# Designing a minibinder against the bacterial ribonuclease P protein

The surface this binder covers on the protein component of bacterial ribonuclease P combines a helical segment, several strands and a nearby loop. It mixes hydrophobic side chains with positively charged ones. The binder is a 69-residue miniprotein that approaches with two helices and adjoining loops.

Target sequence: MLPKAKRLNLSKDFKFVASGVKINTHNFKVMYKFKGEEEPLVGVAISKQNFKKAVDRNRAKRLCFEVLKKIYPSLKRGLNLVIMPRAQILQGSTDDLSLELGKINDIHKTD

Starting binder: MSLPERIAGLNREIGRLFDRFGLPYVKIEAESPEEAARLAYQWAAFQMDSPEDLAEFRRLLREALRRFQ

Predicted starting complex, target first:
Amino acid sequence: MLPKAKRLNLSKDFKFVASGVKINTHNFKVMYKFKGEEEPLVGVAISKQNFKKAVDRNRAKRLCFEVLKKIYPSLKRGLNLVIMPRAQILQGSTDDLSLELGKINDIHKTD
Amino acid sequence: MSLPERIAGLNREIGRLFDRFGLPYVKIEAESPEEAARLAYQWAAFQMDSPEDLAEFRRLLREALRRFQ
């Protein structure tokens, strides 16, 4: 599980991140913005409209945080990132979802 | 009604709208009712896929804003 220190506090940081870049991918809606040189902060927003059952919302949240944990080492410093899974994410694998977010070049360190 | 009271009143209505539309709750920290409404709309627009639901959210949000602006 990704540590709380690496998690974005959406209530505190919403105004900042909501003014940032917004990207749609196959399985996610993504918004992000850079601030300073600090370690990345990441968050997940789960919509009841996309996940009407509580069990599905919990599954989607766990899957999203597993994906975020996997990509976290590659994220640029200063990143504030929020992902919102689309309903179809429950049919996806952690590996495939991680590759999908890996294609967002702006948020990942270069070699 | 004072500015803080207008913001607090609108924020209560925004919370009810978030709940009505099944949106994740976020605390809107704004300096005016107009700013609170803009931020609430940005949140809903990011969350929602249905143009019809988003349009209805916007309509109700505008009605609430009129009462507190």

All structures and binding verdicts here come from computation, not from measurement. Each mutant is built on, and compared with, the best binder so far, called the working design.

## 1. Gln42Glu

Gln42, in the binder's second helix, only grazes the target's Ala18. Replacing it with glutamate leaves predicted binding essentially unchanged.

Glu42 makes the same marginal contact. A negative charge might seem useful against a basic protein, but this one finds no salt-bridge partner. The working design keeps Gln42.

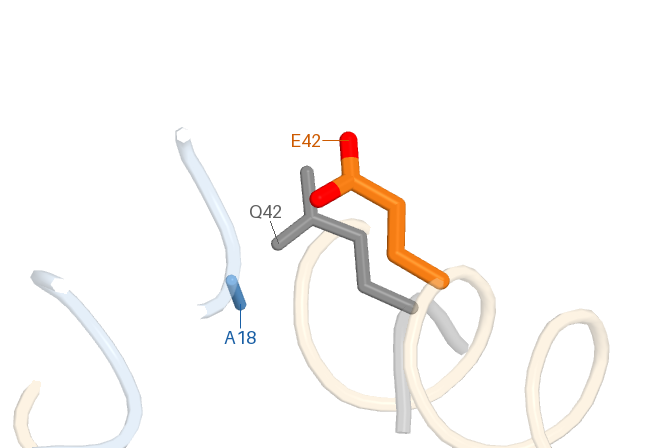
Gln42Glu beside the target's Ala18, with the old side chain in gray, the new one in orange and target residues in blue. Here and below, any dashes link polar atoms that lie close in one sampled model; the text goes by what most predictions agree on, which may be fewer bonds.

## 2. Phe46Trp

One turn along that helix, Phe46 rests on the target's strands at Lys29, Val30, Met31 and Met84. Tryptophan here is predicted to improve binding.

Trp46 retains those partners and also reaches the target's Lys22 and Val82. The larger ring system probably covers more of a broad nonpolar patch, to which the hydrocarbon stems of the lysines can contribute. Trp46 joins the working design.

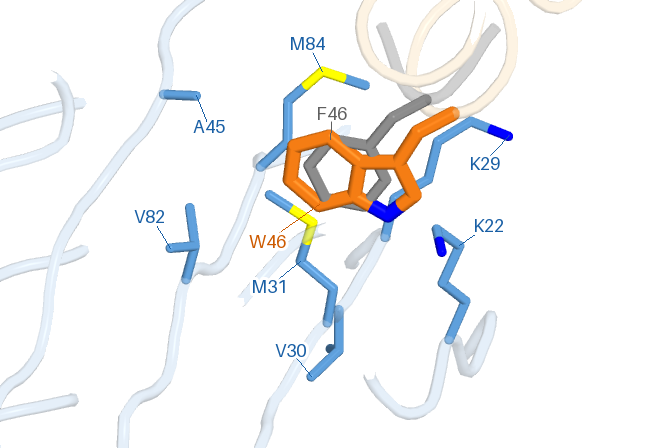
Phe46Trp with the target's Lys22, Lys29, Val30, Met31, Val82 and Met84.

## 3. Trp43Arg

The binder's Trp43, also in the second helix, lies against the target's Leu10, Phe14, Met31 and Ala45. With arginine in its place, predicted binding is much weaker.

The mutant cannot be placed reliably on the target, so there are no new contacts to inspect. Removing a large aromatic surface and bringing a charge into hydrophobic surroundings are both likely to be costly. Trp43 stays.

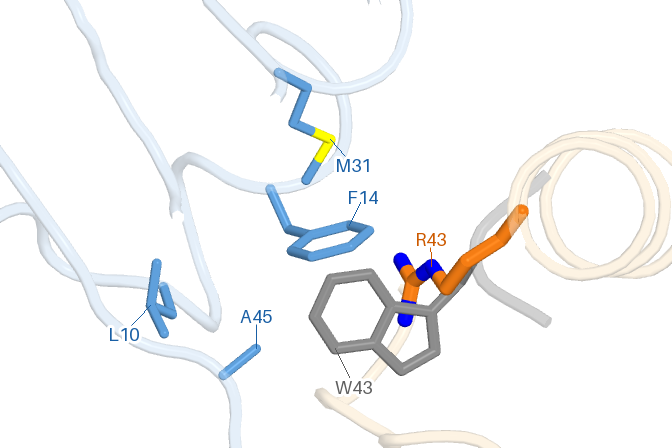
Trp43Arg with the target's Leu10, Phe14, Met31 and Ala45.

## 4. Trp46Gln and Gln47Phe

These replacements move an aromatic ring one position along the binder's helix. Trp46 covers the strand patch, while Gln47 touches just the target's Met84. The predicted effect is strongly negative.

No dependable binding arrangement emerges. Neighboring helix residues point about 100 degrees apart, so Phe47 probably cannot fill the space Trp46 vacates, although the two replacements cannot be judged separately. Neither is kept.

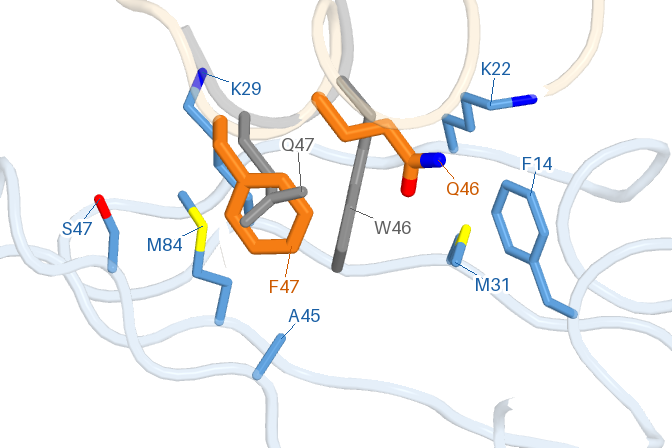
Trp46Gln and Gln47Phe, laid onto the earlier design's pose, with target residues including Lys29, Met31 and Met84.

## 5. Glu35Asp and Gln42Gly

In the binder's second helix, Glu35 forms a salt bridge with the target's Lys15, and Gln42 brushes the target's Ala18. Changing them to aspartate and glycine is predicted to impair binding.

The mutant's position on the target is uncertain. Aspartate keeps the charge but may be too short to reach the lysine, while glycine tends to destabilize helices. Either could be responsible, and both are dropped.

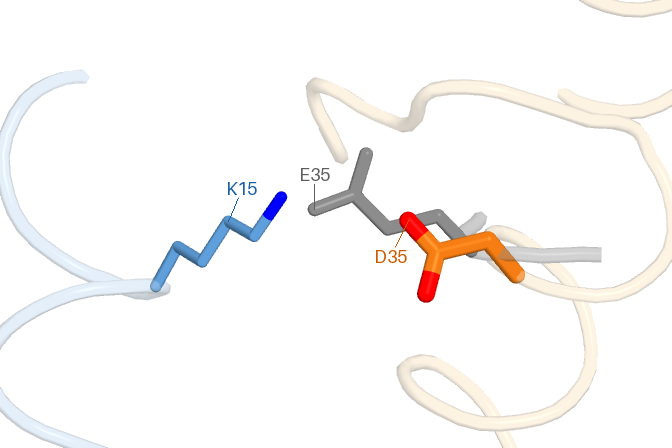
Glu35Asp, from the double mutant, with the target's Lys15.

## 6. Asn11Gln and Ile28Leu

Asn11, in the binder's first helix, has no consistent contact with the target. Ile28, in the loop between the binder's helices, lightly touches the target's Phe14. With both replaced, predicted binding is stronger.

Gln11 still has no steady partner, but Leu28 now packs against Phe14. The binder's Gly22 gains a backbone hydrogen bond with the target's Gln49, and the binder's Glu29 settles against the target's Ser11 and bonds to its backbone. Meanwhile, the binder's Val26 loses the target's Phe14, and Trp43 loses the target's Met31.

Leucine branches farther from the backbone than isoleucine, which may seat the loop better. Glutamine also suits helices better than asparagine, so the credit cannot be divided. Both enter the working design.

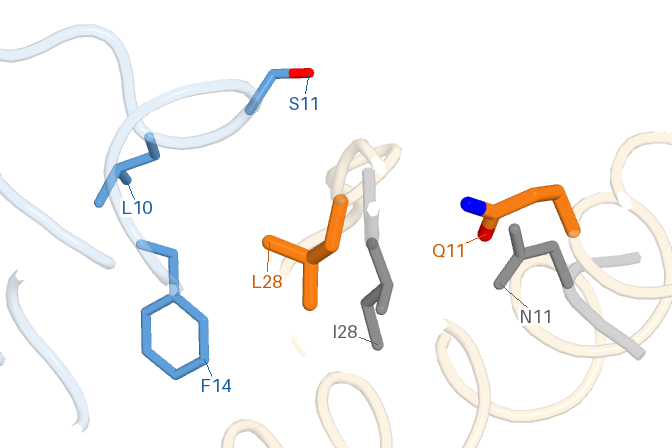
The Ile28Leu and Asn11Gln mutant with the target's Leu10, Ser11 and Phe14.

## 7. Val26Met and Glu35Arg

The binder's loop residue Val26 contacts the target's Leu10, and its Glu35 pairs with the target's Lys15. The predicted effect of the two replacements is sharply negative.

The model offers no trustworthy complex. Arginine would turn attraction to Lys15 into repulsion, a plausible cause, but the longer methionine could also crowd the loop. The working design is unchanged.

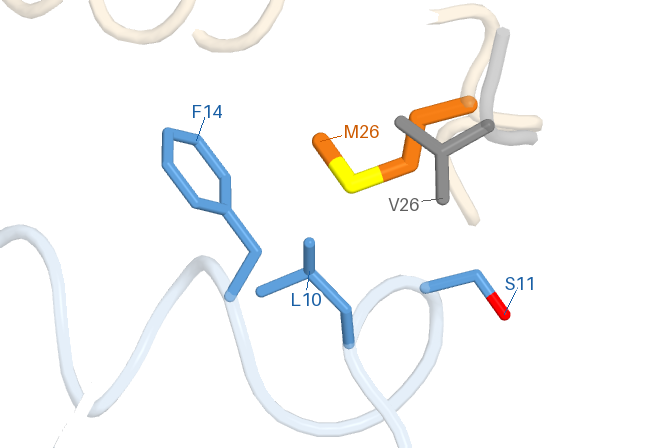
Val26Met, from the double mutant, with the target's Leu10, Ser11 and Phe14.

## 8. Pro24Asn

In the working design, Pro24 of the binder's loop sits against the target's Ala45, Ile46 and Ser47, where a strand runs into a loop. For asparagine, the predicted effect is positive.

Asn24 keeps the packing on Ala45 and Ile46, gives up Ser47, and hydrogen bonds to the backbone of Ile46. Elsewhere, the binder's Glu29 stops packing against the target's Ser11. Proline has no hydrogen bond donor, so the gain plausibly comes from satisfying an exposed piece of target backbone. Asn24 is carried forward.

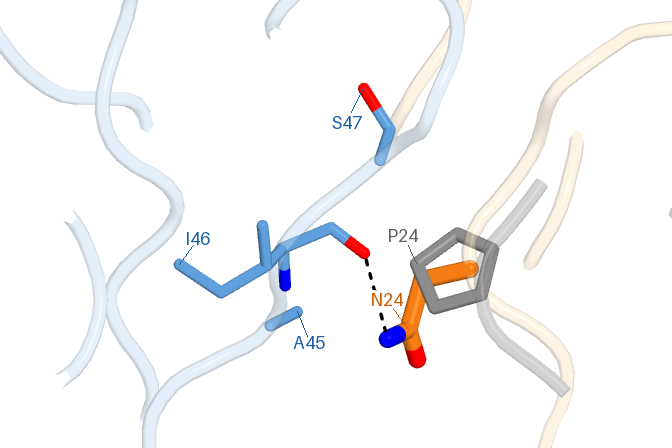
Pro24Asn with the target's Ala45, Ile46 and Ser47.

## 9. Trp43Tyr

At this point the binder's Trp43 packs against the target's Leu10, Phe14 and Ala45. Tyrosine is predicted to improve binding.

Tyr43 holds on to Leu10 and Phe14 but no longer reaches Ala45, so added contact does not explain the result. A narrower ring with a polar tip may simply fit this space more comfortably. The working design takes Tyr43.

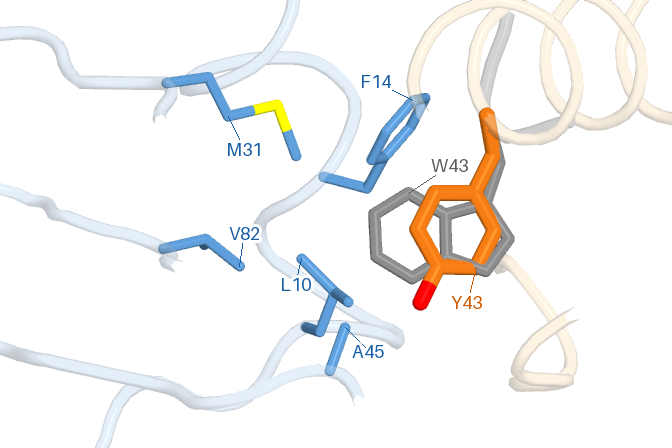
Trp43Tyr with target residues including Leu10, Phe14 and Ala45.

## 10. Tyr43Phe

This replacement removes only the hydroxyl from the binder's Tyr43, whose ring contacts the target's Leu10 and Phe14. Predicted binding is weaker.

Phe43 has the same partners, and the binder's Phe21 even gains a hydrogen bond to the backbone of the target's Gln49. The hydroxyl seems to matter, but the contacts do not reveal why. Tyr43 remains.

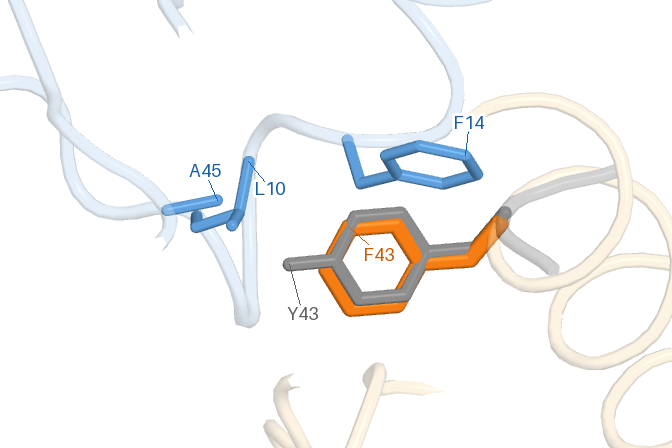
Tyr43Phe with the target's Leu10, Phe14 and Ala45.

## 11. Phe21Trp and Leu23Phe

Phe21, at the end of the binder's first helix, skims the target's Gln49. Leu23, in the following loop, is in slight contact with the target's Ser47 and Gln49. Enlarging both is predicted to impair binding severely.

Trp21 makes a backbone hydrogen bond to Gln49, but Phe23 finds no stable contact. The binder's Gly22 loses its backbone bond with Gln49, Asn24 leaves the target's Ala45, and the binder's Leu39 leaves the target's Phe14. The extra bulk probably disturbs the loop's seating against this polar edge. Both replacements are discarded.

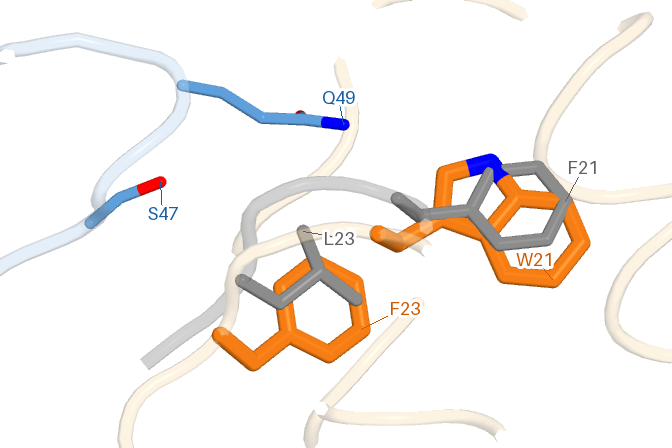
Phe21Trp and Leu23Phe with the target's Ser47 and Gln49.

## 12. Asp49Pro

Just beyond the binder's second helix, Asp49 forms a salt bridge with the target's Lys29. For proline, the predicted effect is negative.

The salt bridge disappears, and Pro49 only grazes the target's Gln49. The binder's Phe21 and Leu23 gain contacts with that glutamine, but Gly22 loses its backbone bond with the target's Lys48, and some packing on the target's Ala45 and Phe14 goes too. Both the missing charge and proline's rigidity could contribute. Asp49 stays.

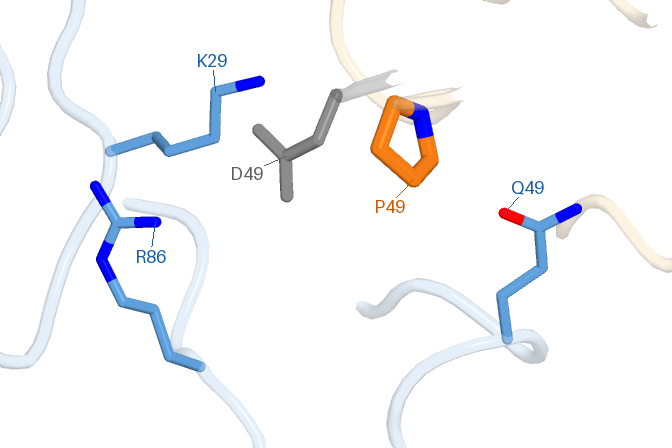
Asp49Pro with the target's Lys29, Gln49 and Arg86.

## 13. Glu29Val and Trp46Phe

The binder's loop residue Glu29 shares a backbone hydrogen bond with the target's Ser11 and leans on its Lys12. Trp46 spans the strand patch and hydrogen bonds to the backbone of the target's Lys29. With both replaced, predicted binding is weaker.

Val29 preserves the backbone bond and packs on Ser11 and Lys12. Phe46 keeps the bond to Lys29 but loses the target's Lys22 and Val30. Despite some new contacts along the target's loop, the binder's Gly22 loses its backbone bonds there, and its Asp19 loses a salt bridge with the target's Lys48. The smaller ring is a suspect, though this pair cannot isolate it. Neither replacement is kept.

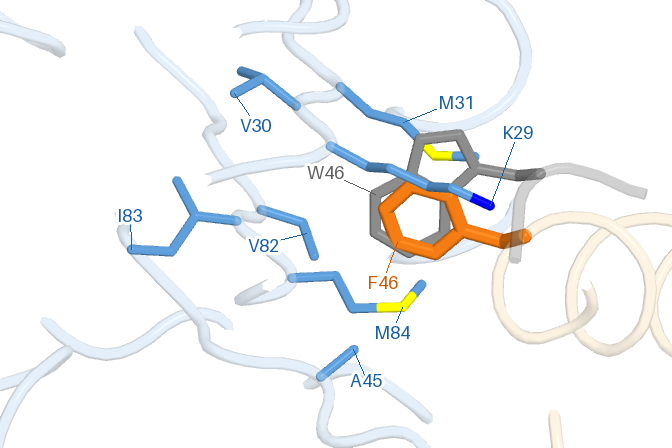
Trp46Phe, from the Glu29Val double mutant, with target residues including Lys29, Val30, Met31 and Met84.

## 14. Leu28Val and Trp46Phe

Here the same change to the binder's Trp46 on the strand patch accompanies a shortening of Leu28, which packs on the target's Phe14. The pair is predicted to impair binding greatly.

Val28 still contacts Phe14. Phe46 picks up the target's Ala45 but again misses Lys22 and Val30, and the binder's Asp19 and Gly22 lose their links to the target's Lys48. Valine branches close to the backbone, like the original isoleucine, and may fit Phe14 less snugly. The working design stands.

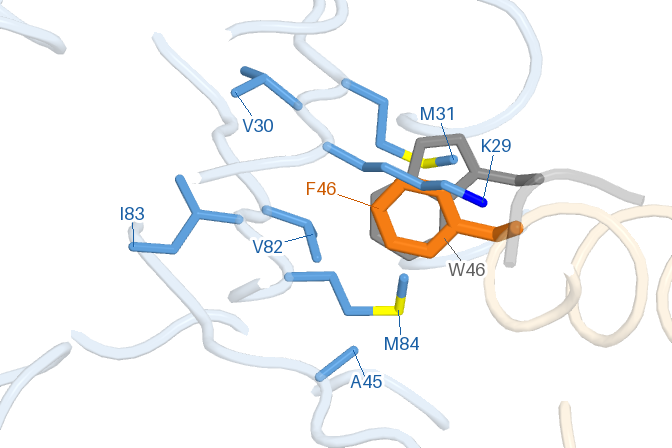
Trp46Phe, from the Leu28Val double mutant, with target residues including Lys29, Met31, Ala45 and Met84.

## 15. Trp46Phe

Now the only replacement is at the binder's Trp46, which touches the target's Lys22, Lys29, Val30, Met31, Val82 and Met84. The predicted effect is negative.

Phe46 once more trades Lys22 and Val30 for Ala45. Contacts shift along the binder's loop as well, including loss of the bond between Gly22 and the target's Lys48. Together with mutant 2, this supports a preference for the broader ring. The drop is smaller than in mutant 14, suggesting that Leu28Val adds its own penalty there. Trp46 is retained.

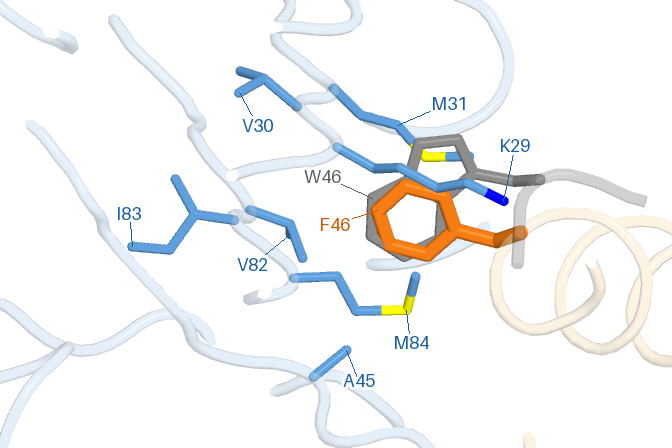
Trp46Phe alone, with target residues including Lys29, Val30, Met31, Val82 and Met84.

## 16. Tyr43Met and Gln47Ser

In the binder's second helix, Tyr43 contacts the target's Leu10 and Phe14, and Gln47 contacts its Met84. Predicted binding is weaker with methionine and serine.

Both new residues keep those partners. However, the binder's Asn24 loses its hydrogen bond to the target's Ile46 and its packing on Ala45, while Leu39 comes off the target's Phe14. Smaller side chains may support the binder's position less well, but their separate effects are unknown. Neither is adopted.

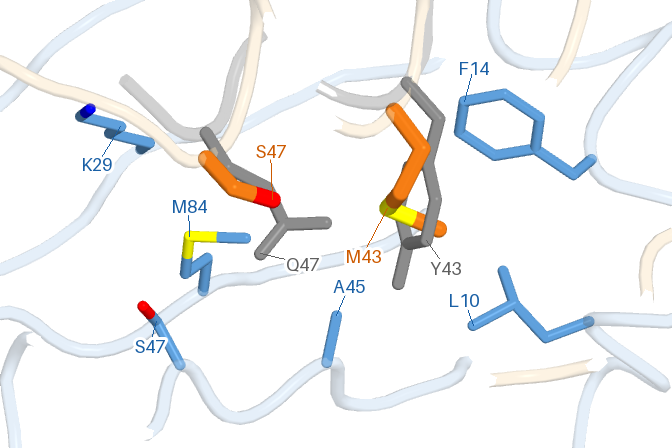
Tyr43Met and Gln47Ser with target residues including Leu10, Phe14 and Met84.

## The resulting design

The best design is mutant 9, carrying Asn11Gln, Pro24Asn, Ile28Leu, Trp43Tyr and Phe46Trp. Its predicted binding is much stronger than that of the starting binder, and its interface is modelled with confidence.

Final sequence: MSLPERIAGLQREIGRLFDRFGLNYVKLEAESPEEAARLAYQYAAWQMDSPEDLAEFRRLLREALRRFQ

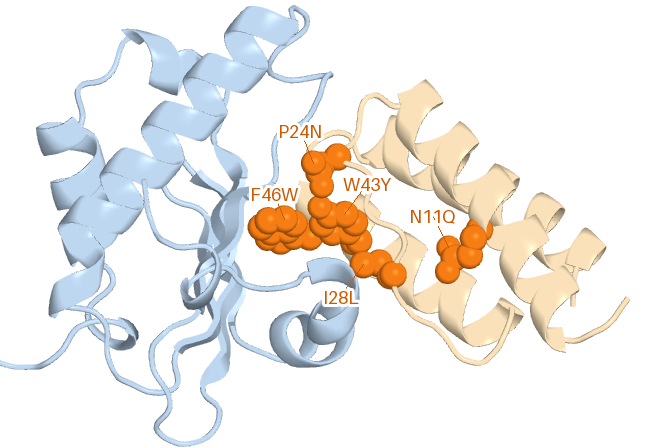
The whole final complex, with the target in pale blue, the binder in pale orange and side chains that differ from the start as orange spheres.

## What this target wants from a binder

The predictions favor two aromatic anchors on the binder's second helix. Position 46 does best with tryptophan, spread over the target's strands from Lys22 to Met84. Position 43 does best with tyrosine against the target's Leu10 and Phe14. The binder's Leu28 and Leu39 complete the packing on Phe14, though the support for Leu28 comes from double mutants.

Along the binder's loop, the predictions favor hydrogen bonds to target backbone: Asn24 to the target's Ile46, Gly22 to its Lys48 and Gln49, and Glu29 to its Ser11. They also favor keeping the binder's acidic Asp19, Glu35 and Asp49 opposite the target's Lys48, Lys15 and Lys29, respectively, although an unpaired acid at position 42 adds nothing.

The changes to avoid, on these predictions, are arginine or phenylalanine at binder position 43, a smaller side chain at 46, and proline at 49. Paired replacements also caution against shortening Glu35, reversing its charge, or adding bulk at binder positions 21 and 23.